# Building an antibody against a Bacillales regulator: a walk around its arginine

The residue to look at first on this target is an arginine. It sits on a helix, long and positively charged, with leucines and a valine close by, and both antibody chains reach it. A good binder here has to satisfy that charge and cover the greasy surface beside it. The target is a predicted transcriptional regulator from Bacillales, and the sequence may be one domain of it. Everything below, structures and outcomes alike, is computed; nothing has been measured at the bench.

Target: MKILVKDLKQLNRLLVLNGYSKRSFGLVLDVSATTMSQICNGKRNPSPKVAKLICDELAVSFDDVFEVVTK

Starting antibody, heavy then light variable domain: VH: QVQLVQSGAEVKKPGASVKVSCKASGYTSTIYIMHWVRQAPGQGLEWMGEIYLENDETNYNEKFNTRVTMTRDTSTSTVYMELSSLRSEDTAVYYCVLIRVPYRRSPSFYWGQGTTVTVSS VL: DIQLTQSPSFLSASVGDRVTITCSASTSLKFLEWYQQKPGKAPKLLIYTISNLASGVPSRFSGSGSGTEFTLTISSLQPEDFATYYCHQSLVGPSTFGQGTKLEIK

Co-folded model of the target and the binder:
């Protein structure tokens, strides 16, 4: 079971609309800059905790940004 | 103060292209996105796309397919919107809209005065 | 794409009336704008982030709502409020506008 970013362009757009760089967003969420960069580039799947933190900070629903993929 | 000044009215024939400019002044160091929105006579507002002034990335409304292109000249603080293969239904007033982010902290929306484009045979 | 549906499409009211316009979204939104547009003019921002009054906008205007349902209210209609009103969202996917509500003063 994985949490995937549905649309990387949309995620990065949401960062800009909320006034964040990948680095500054990581600082706000207490998530390393490396981890945040990897999530925003599609190289890392966020944990459920990190996915919730992202959604709360960007003021969006889980399904606006993420999907759960089994197998 | 932020001010947006658009280029003047255009009359075009079907099949031509139009390039509308939007010169922005009075903004500094804040992150901005420029939207383009059009309004046909008697119709509502239609978003055409956006350009990020930080890195020139663009997102276009798929309705326009590949007919719309947005570019920026940083030396003159001017954004251009080009619409190709004009049709009579492209007759509209075209607005540039400068948006200051972040949305969460009192976003600002600055509208240009509009540019009338008339497409007639 | 997010659809915004306004109700009503046309509204006729008298000076002094309380007027309510609704905007229904196809998905839950946490940000929504209201614009006023008078003929021949660019739209003017009234409300941002659902309920915040934009600078220079009279206090008779207010916004409310959550989830998929949002309202713009004019508490005491004035003659200068004759206009078309649009709801707008830009955060979730492509930016979209409601179809507009034309407000006519009796």
């Amino acid at each position: 079971m994985k949490i995937l970013v549905k649309d990387l362009k949309q995620l990065n757009r949401l960062l800009v609309l909320n006034g964040y760089s990948k680095r500054s967003f990581g600082l706000v969420l207490d998530v390393s800059a490396t981890t945040m960069s990897q999530i925003c580039n599609g190289k890392r799947n966020p944990s459920p905790k990190v996915a919730k933190l992202i959604c709360d900070e960007l003021a969006v629903s889980f399904d606006d940004v993420f999907e759960v993929v089994t197998k | 103060q932020v001010q947006l000044v658009q280029s003047g009215a255009e009359v075009k024939k079907p099949g031509a292209s139009v390039k509308v400019s939007c010169k922005a002044s009075g903004y500094t160091s804040t992150i901005y996105i420029m939207h383009w929105v059009r309004q046909a006579p008697g119709q509502g507002l239609e978003w055409m796309g956006e350009i990020y002034l930080e890195n020139d990335e663009t997102n276009y409304n798929e309705k326009f397919n590949t007919r719309v292109t947005m570019t920026r000249d940083t030396s003159t603080s001017t954004v251009y919107m080009e619409l190709s293969s004009l049709r009579s239904e492209d007759t509209a007033v075209y607005y540039c809209v400068l948006i200051r982010v972040p949305y969460r902290r009192s976003p600002s929306f600055y509208w240009g005065q509009g540019t009338t484009v008339t497409v007639s045979s | 794409d997010i659809q915004l549906t306004q109700s009503p499409s046309f509204l006729s009211a008298s000076v002094g009336d309380r007027v309510t316009i609704t905007c229904s979204a196809s998905t839950s939104l946490k940000f929504l704008e209201w614009y006023q547009q008078k003929p021949g003019k660019a739209p003017k921002l009234l409300i941002y982030t659902i309920s915040n009054l934009a600078s220079g906008v009279p206090s008779r205007f207010s916004g409310s709502g959550s989830g998929t349902e949002f309202t713009l209210t004019i508490s005491s209609l004035q003659p200068e409020d004759f206009a078309t009103y649009y709801c707008h969202q830009s955060l979730v996917g492509p930016s979209t506008f409601g179809q507009g509500t034309k407000l006519e003063i009796k």

Numbering simply runs along each chain as shown. The arginine is target Arg13. In the starting model, heavy Glu50 forms a salt bridge with it, while light Ser90, Leu91 and Gly93 hydrogen-bond to it through their backbones. The heavy chain also covers target Val16, Leu17 and Asn18, and the light chain extends toward target Ala59 and Asp64. Each variant below is compared with the current template, which changes only when a variant replaces it.

## Light CDR-L3, between Arg13 and Asp64

The first variant is light L91V/V92I. Leu91 makes a backbone hydrogen bond to target Arg13 and rests its side chain against target Leu14 and Leu17; Val92 touches target Asp64. The pair is predicted to be helpful, and it becomes the template. Val91 keeps the bond to Arg13, adds one to target Gln10 and still covers Leu17, while Ile92 now reaches target Val60 as well as Asp64. A slightly larger hydrophobic side chain at 92 probably fills more of the surface, but the two mutations come together, so neither can claim the gain.

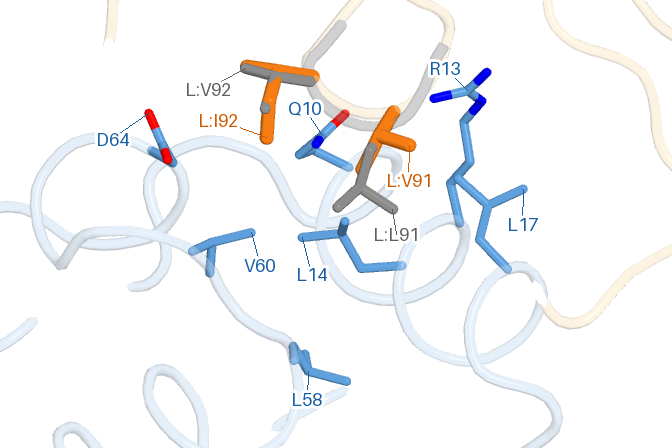
Light L91V/V92I, with the old side chains in gray, the new ones in orange and target residues including Arg13, Leu17, Val60 and Asp64 in blue. Here and below, any dashes link polar atoms that lie close in one sampled model; only those that persist from model to model count as bonds in the text.

## Heavy loops, from Arg13 to Tyr20

Next comes heavy E50W/P102L. Glu50, in CDR-H2, holds the salt bridge to target Arg13, and Pro102, in CDR-H3, lies against target Asn18. This variant is predicted to be severely harmful, and the model finds no reliable placement for the antibody. Tryptophan carries no negative charge to pair with Arg13, which likely hurts, though the share owed to P102L is unknown. The template stays.

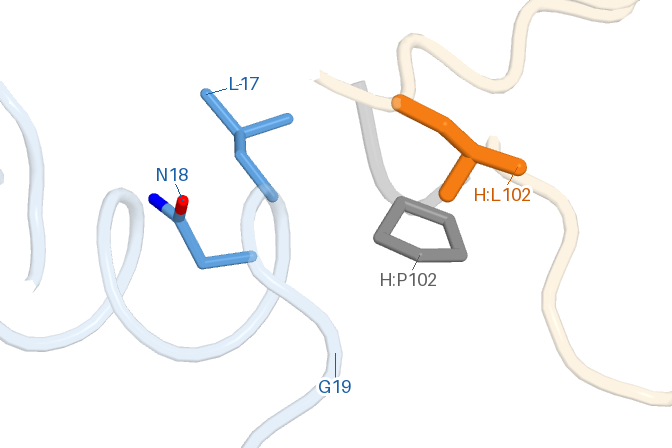
Heavy P102L, laid onto the earlier design's pose, near target Leu17, Asn18 and Gly19.

Heavy I33A trims a CDR-H1 side chain that only grazes target Val16 and Leu17. Despite that light contact, the mutation is predicted to be severely harmful, again with no dependable pose, and the template is kept. Alanine offers much less hydrophobic surface, so the likely reading is that this spot needs bulk.

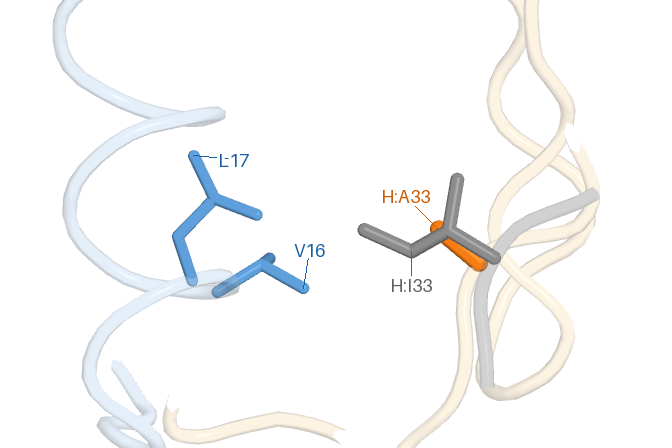
Heavy I33A beside target Val16 and Leu17.

Heavy Y52G removes a whole aromatic side chain from CDR-H2, one that sits against target Val16. It is predicted to be severely harmful too, and the modelled complex can't be trusted. Glycine has no side chain with which to cover the valine, which is probably the main loss. The template is unchanged.

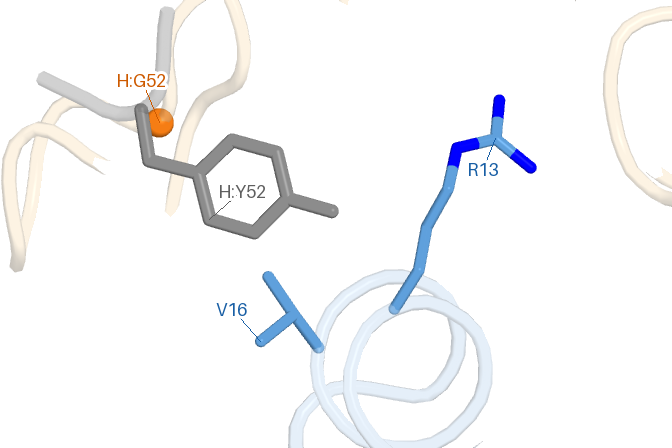
Heavy Y52G, with target Arg13 and Val16 drawn.

Heavy P102A/R104V changes two positions in CDR-H3. Pro102 rests on target Asn18; the Arg104 side chain hydrogen-bonds to the backbone of Asn18 and to target Tyr20, which it also covers. The outcome is predicted to be severely harmful, without a reliable pose, so the template remains. Valine can't make the hydrogen bonds that arginine makes, a plausible cause, but the alanine next door may contribute and nothing here separates them.

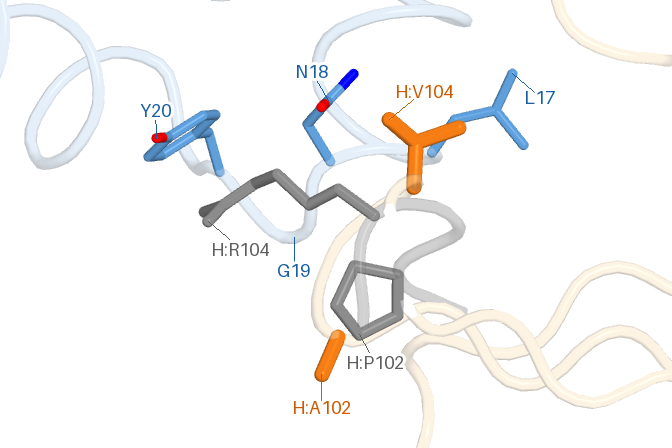
Heavy P102A/R104V near target Leu17, Asn18, Gly19 and Tyr20.

Heavy Y103M swaps the neighboring aromatic for a flexible, hydrophobic side chain. Tyr103 shares a backbone-to-backbone hydrogen bond with target Leu17 and also covers it with its side chain. This mutation is predicted to be harmless: about level with the template, which stays in place. Met103 keeps both contacts, suggesting that hydrophobic cover matters more here than an aromatic ring.

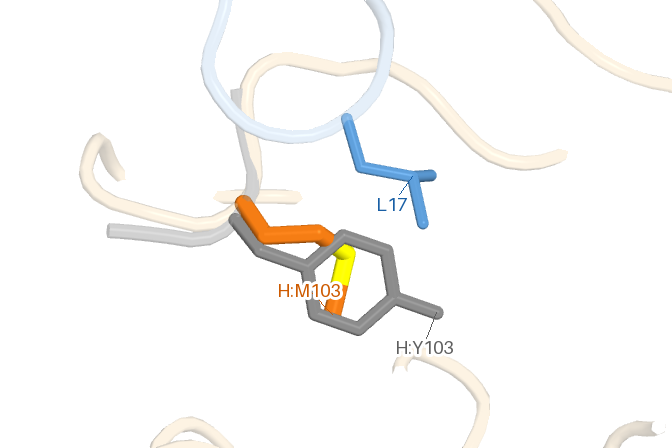
Heavy Y103M against target Leu17.

## Light CDR-L1, facing Asp64

Light L29K puts a positive charge where there was a leucine. In the template, Leu29 has no lasting contact with the target, although acidic Asp64 is in the neighborhood. The mutation is predicted to be very helpful, and it becomes the template. Lys29 forms a salt bridge with target Asp64, and light Thr27 gains a hydrogen bond to the same residue. Some CDR-L3 contacts drop out, including the Val91 side chain's cover of Leu17, but opposite charges meeting at Asp64 are the likely reason for the gain.

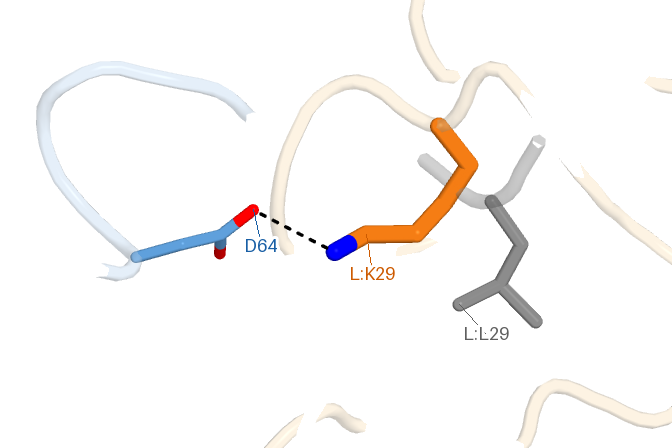
Light L29K and target Asp64.

## Light CDR-L3 again, around Gln10 and Arg13

Light I92W enlarges a side chain that now touches target Leu14, Val60 and Asp64. It is predicted to be harmful, and the template holds. Trp92 keeps all three contacts and adds target Gln10, yet the model loses both the Lys29 salt bridge and the Thr27 hydrogen bond to Asp64. More surface covered probably doesn't repay those polar losses.

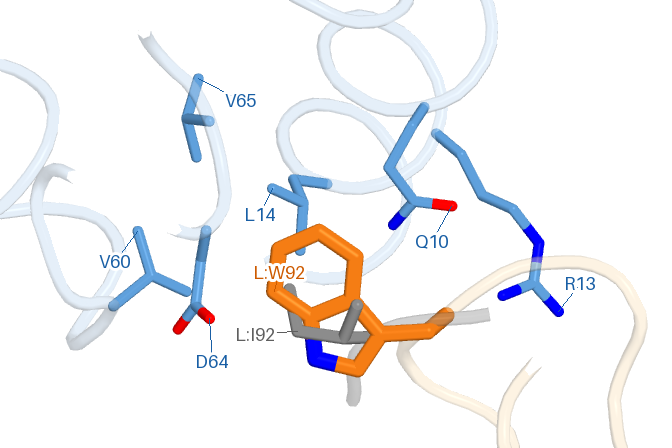
Light I92W, with target Gln10, Arg13, Leu14, Val60, Asp64 and Val65 among the residues drawn.

Light S90V replaces a small polar residue whose backbone hydrogen-bonds to target Arg13. This mutation is predicted to be harmful as well, so the template is retained. The contacts don't explain why: Val90 keeps the backbone bond, and heavy Arg104 even gains a salt bridge with target Glu57.

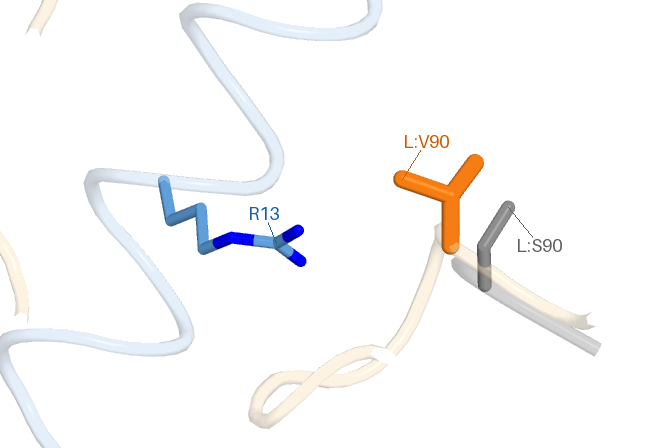
Light S90V near target Arg13.

Light S90P alters the same position, with the same backbone bond to target Arg13 at stake. It, too, is predicted to be harmful, and the template does not move. Pro90 leaves only a glancing contact with Arg13. Proline restricts the backbone, so loss of that hydrogen bond is a reasonable explanation here, even though it can't account for the valine.

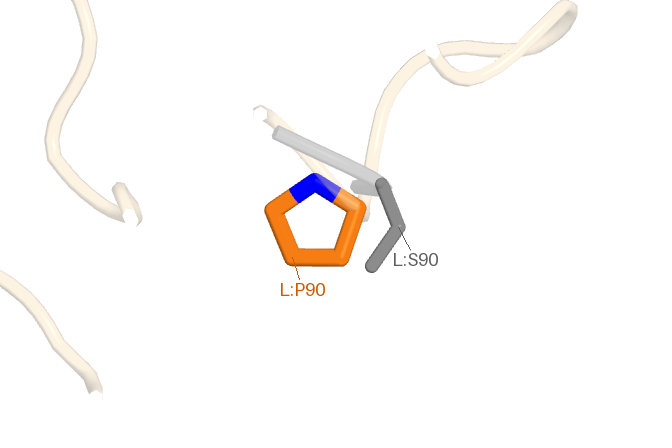
Light S90P, with no target residue close enough to be drawn.

Light G93D adds an acidic side chain to a glycine whose backbone hydrogen-bonds to target Gln10. With Arg13 close by, a negative charge might look attractive. The mutation is predicted to be severely harmful, however, and no trustworthy pose emerges. There are no contacts to explain the failure, and simple charge matching would have suggested the opposite. The template stays.

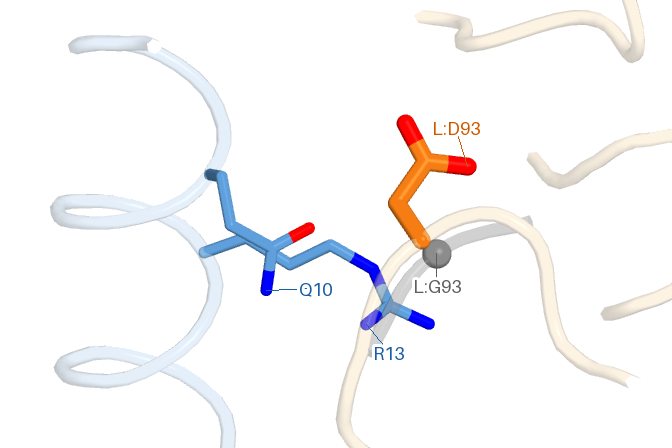
Light G93D near target Gln10 and Arg13.

## Where the chains meet Asp64, Leu17 and Arg13

Light T27S is a small trim in CDR-L1, at the threonine that hydrogen-bonds to target Asp64. It is predicted to be harmless, ranking about the same, and the template is kept. Ser27 retains the hydroxyl group and the bond to Asp64, which probably is what counts.

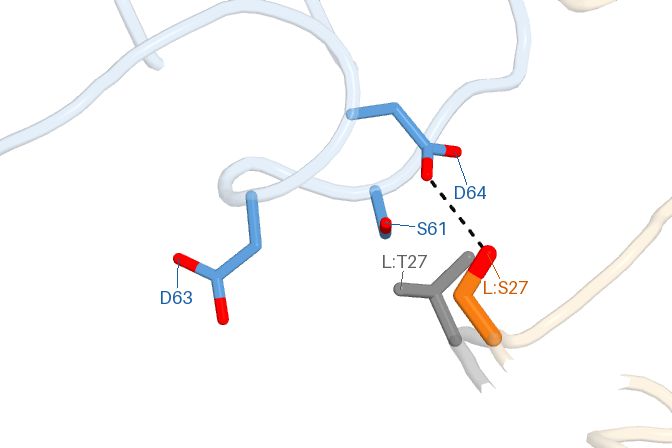
Light T27S near target Ser61, Asp63 and Asp64.

Heavy Y103L/light K29I touches both chains. In the current template, Tyr103 has only slight contact with target Leu17, whereas Lys29 holds the salt bridge to target Asp64. The pair is predicted to be severely harmful, so the template is unchanged. Leu103 actually gains a backbone hydrogen bond and side-chain contact with Leu17, but Ile29 has no lasting contact, and Thr27 loses its bond to Asp64. The missing charge is the likelier culprit, in keeping with the gain from L29K, though Y103L is not tested alone.

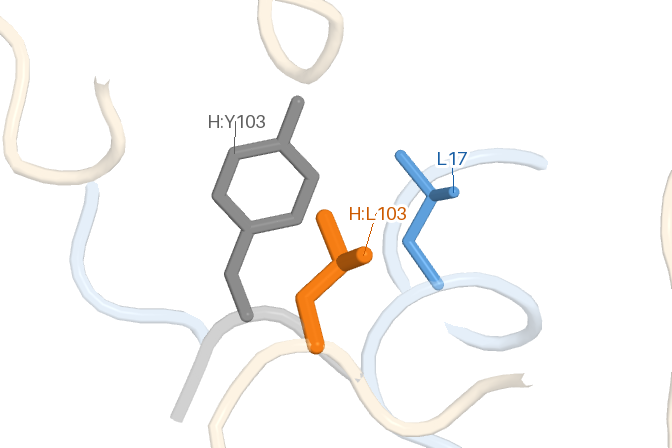
Heavy Y103L, from the two-chain variant, against target Leu17.

Light G93F returns to the CDR-L3 glycine and its backbone hydrogen bond to target Gln10, this time with a large aromatic side chain. It is predicted to be helpful and becomes the template. Phe93 keeps the backbone bond and lays its side chain against both Gln10 and Arg13. An aromatic ring beside an arginine is often a favorable pairing, which probably helps here.

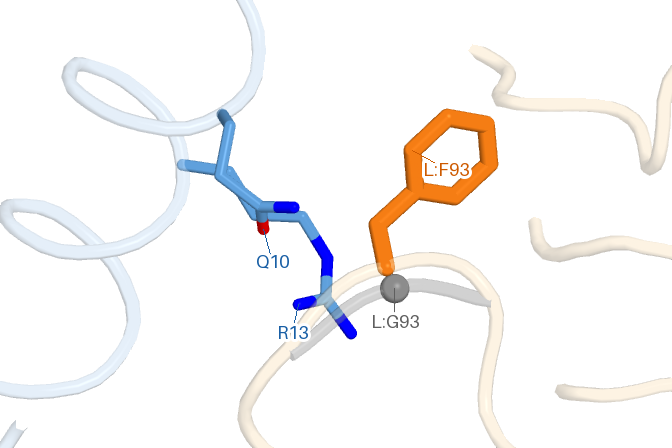
Light G93F with target Gln10 and Arg13.

Heavy V101R/light F93G changes the new phenylalanine back to glycine and puts a charge in CDR-H3. Val101 covers target Leu17, and Phe93 covers Gln10 and Arg13. The outcome is predicted to be severely harmful; the template stands. The whole pose shifts, and Arg101 meets Leu17 only through its backbone. F93G alone would simply restore the previous template, which ranks lower but not drastically so. V101R therefore likely adds to the damage, as a charged side chain suits poorly a place that faces leucine.

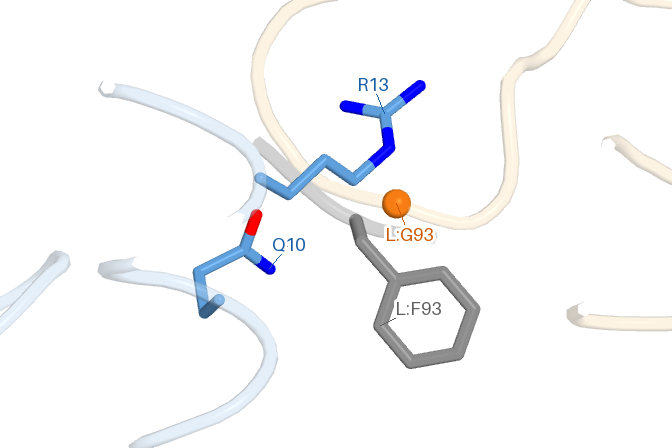
Light F93G, from the two-chain variant, near target Gln10 and Arg13.

## Heavy CDR-H3 and CDR-H1, over Val16 and Leu17

Heavy S106A lies in CDR-H3, but Ser106 has no lasting contact with the target. The mutation is predicted to be harmless, about equal to the template, which remains. Ala106 makes no contact either, so little is expected to change.

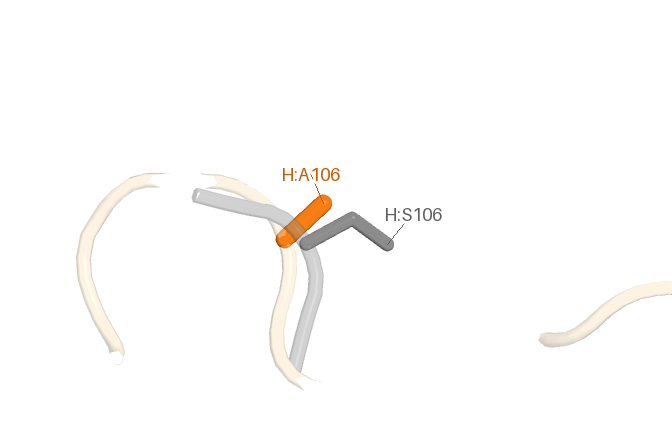
Heavy S106A, with no target residue close enough to be drawn.

Heavy I33F/V101I enlarges two hydrophobic side chains. Ile33 only skims target Leu17, while Val101 covers it. Together the mutations are predicted to be helpful, and this variant becomes the template. Phe33 and Ile101 now each cover both Val16 and Leu17. Greater hydrophobic contact is the likely reason, but the credit can't be divided between them.

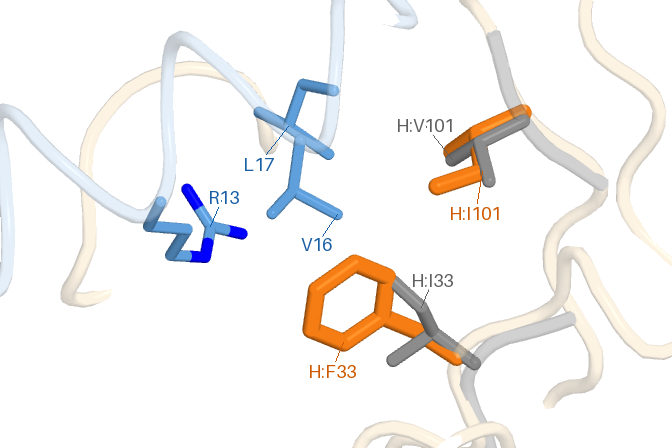
Heavy I33F/V101I with target Arg13, Val16 and Leu17.

## The complete interface

That last variant is the overall best, and it is predicted to be far better than the starting antibody.

Final antibody, heavy then light variable domain: VH: QVQLVQSGAEVKKPGASVKVSCKASGYTSTIYFMHWVRQAPGQGLEWMGEIYLENDETNYNEKFNTRVTMTRDTSTSTVYMELSSLRSEDTAVYYCVLIRIPYRRSPSFYWGQGTTVTVSS VL: DIQLTQSPSFLSASVGDRVTITCSASTSKKFLEWYQQKPGKAPKLLIYTISNLASGVPSRFSGSGSGTEFTLTISSLQPEDFATYYCHQSVIFPSTFGQGTKLEIK

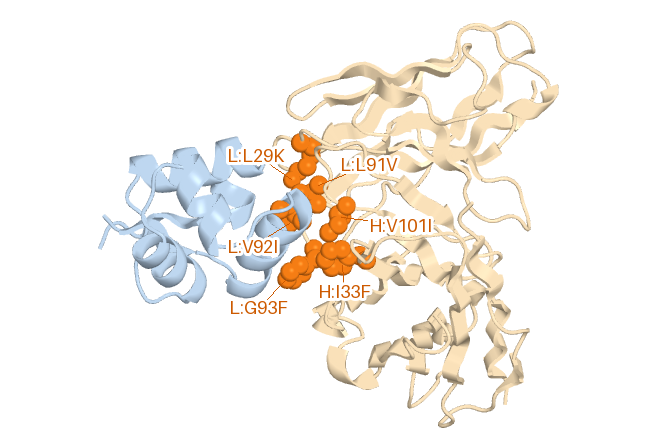
The whole final complex, with the target in pale blue, the binder in pale orange and the side chains that differ from the start as orange spheres.

## What this target wants from a binder

The predictions favor an acid at heavy 50 to pair with target Arg13, although its only replacement was tested alongside another mutation. Against Val16 and Leu17 they favor hydrophobic bulk: tyrosine at heavy 52 and a large side chain at heavy 33, where alanine fares very badly. Heavy 101 also appears to want a hydrophobic residue rather than a charge, though both of its mutations were paired. Heavy 103 accepts methionine; leucine there remains unresolved. Heavy Pro102 and Arg104 are best left alone until they are tested separately.

On the light chain, the clearest lesson is a lysine at 29 for target Asp64, supported by a hydroxyl at 27, from either threonine or serine. Keep serine at 90, since valine and proline both score worse. Isoleucine at 92 is favored over tryptophan, and phenylalanine at 93 over glycine, while aspartate at 93 is best avoided despite the arginine nearby. In short, the predictions favor matching the charges at Arg13 and Asp64, covering Val16 and Leu17 with hydrophobic side chains, and distrusting extra bulk that costs a salt bridge.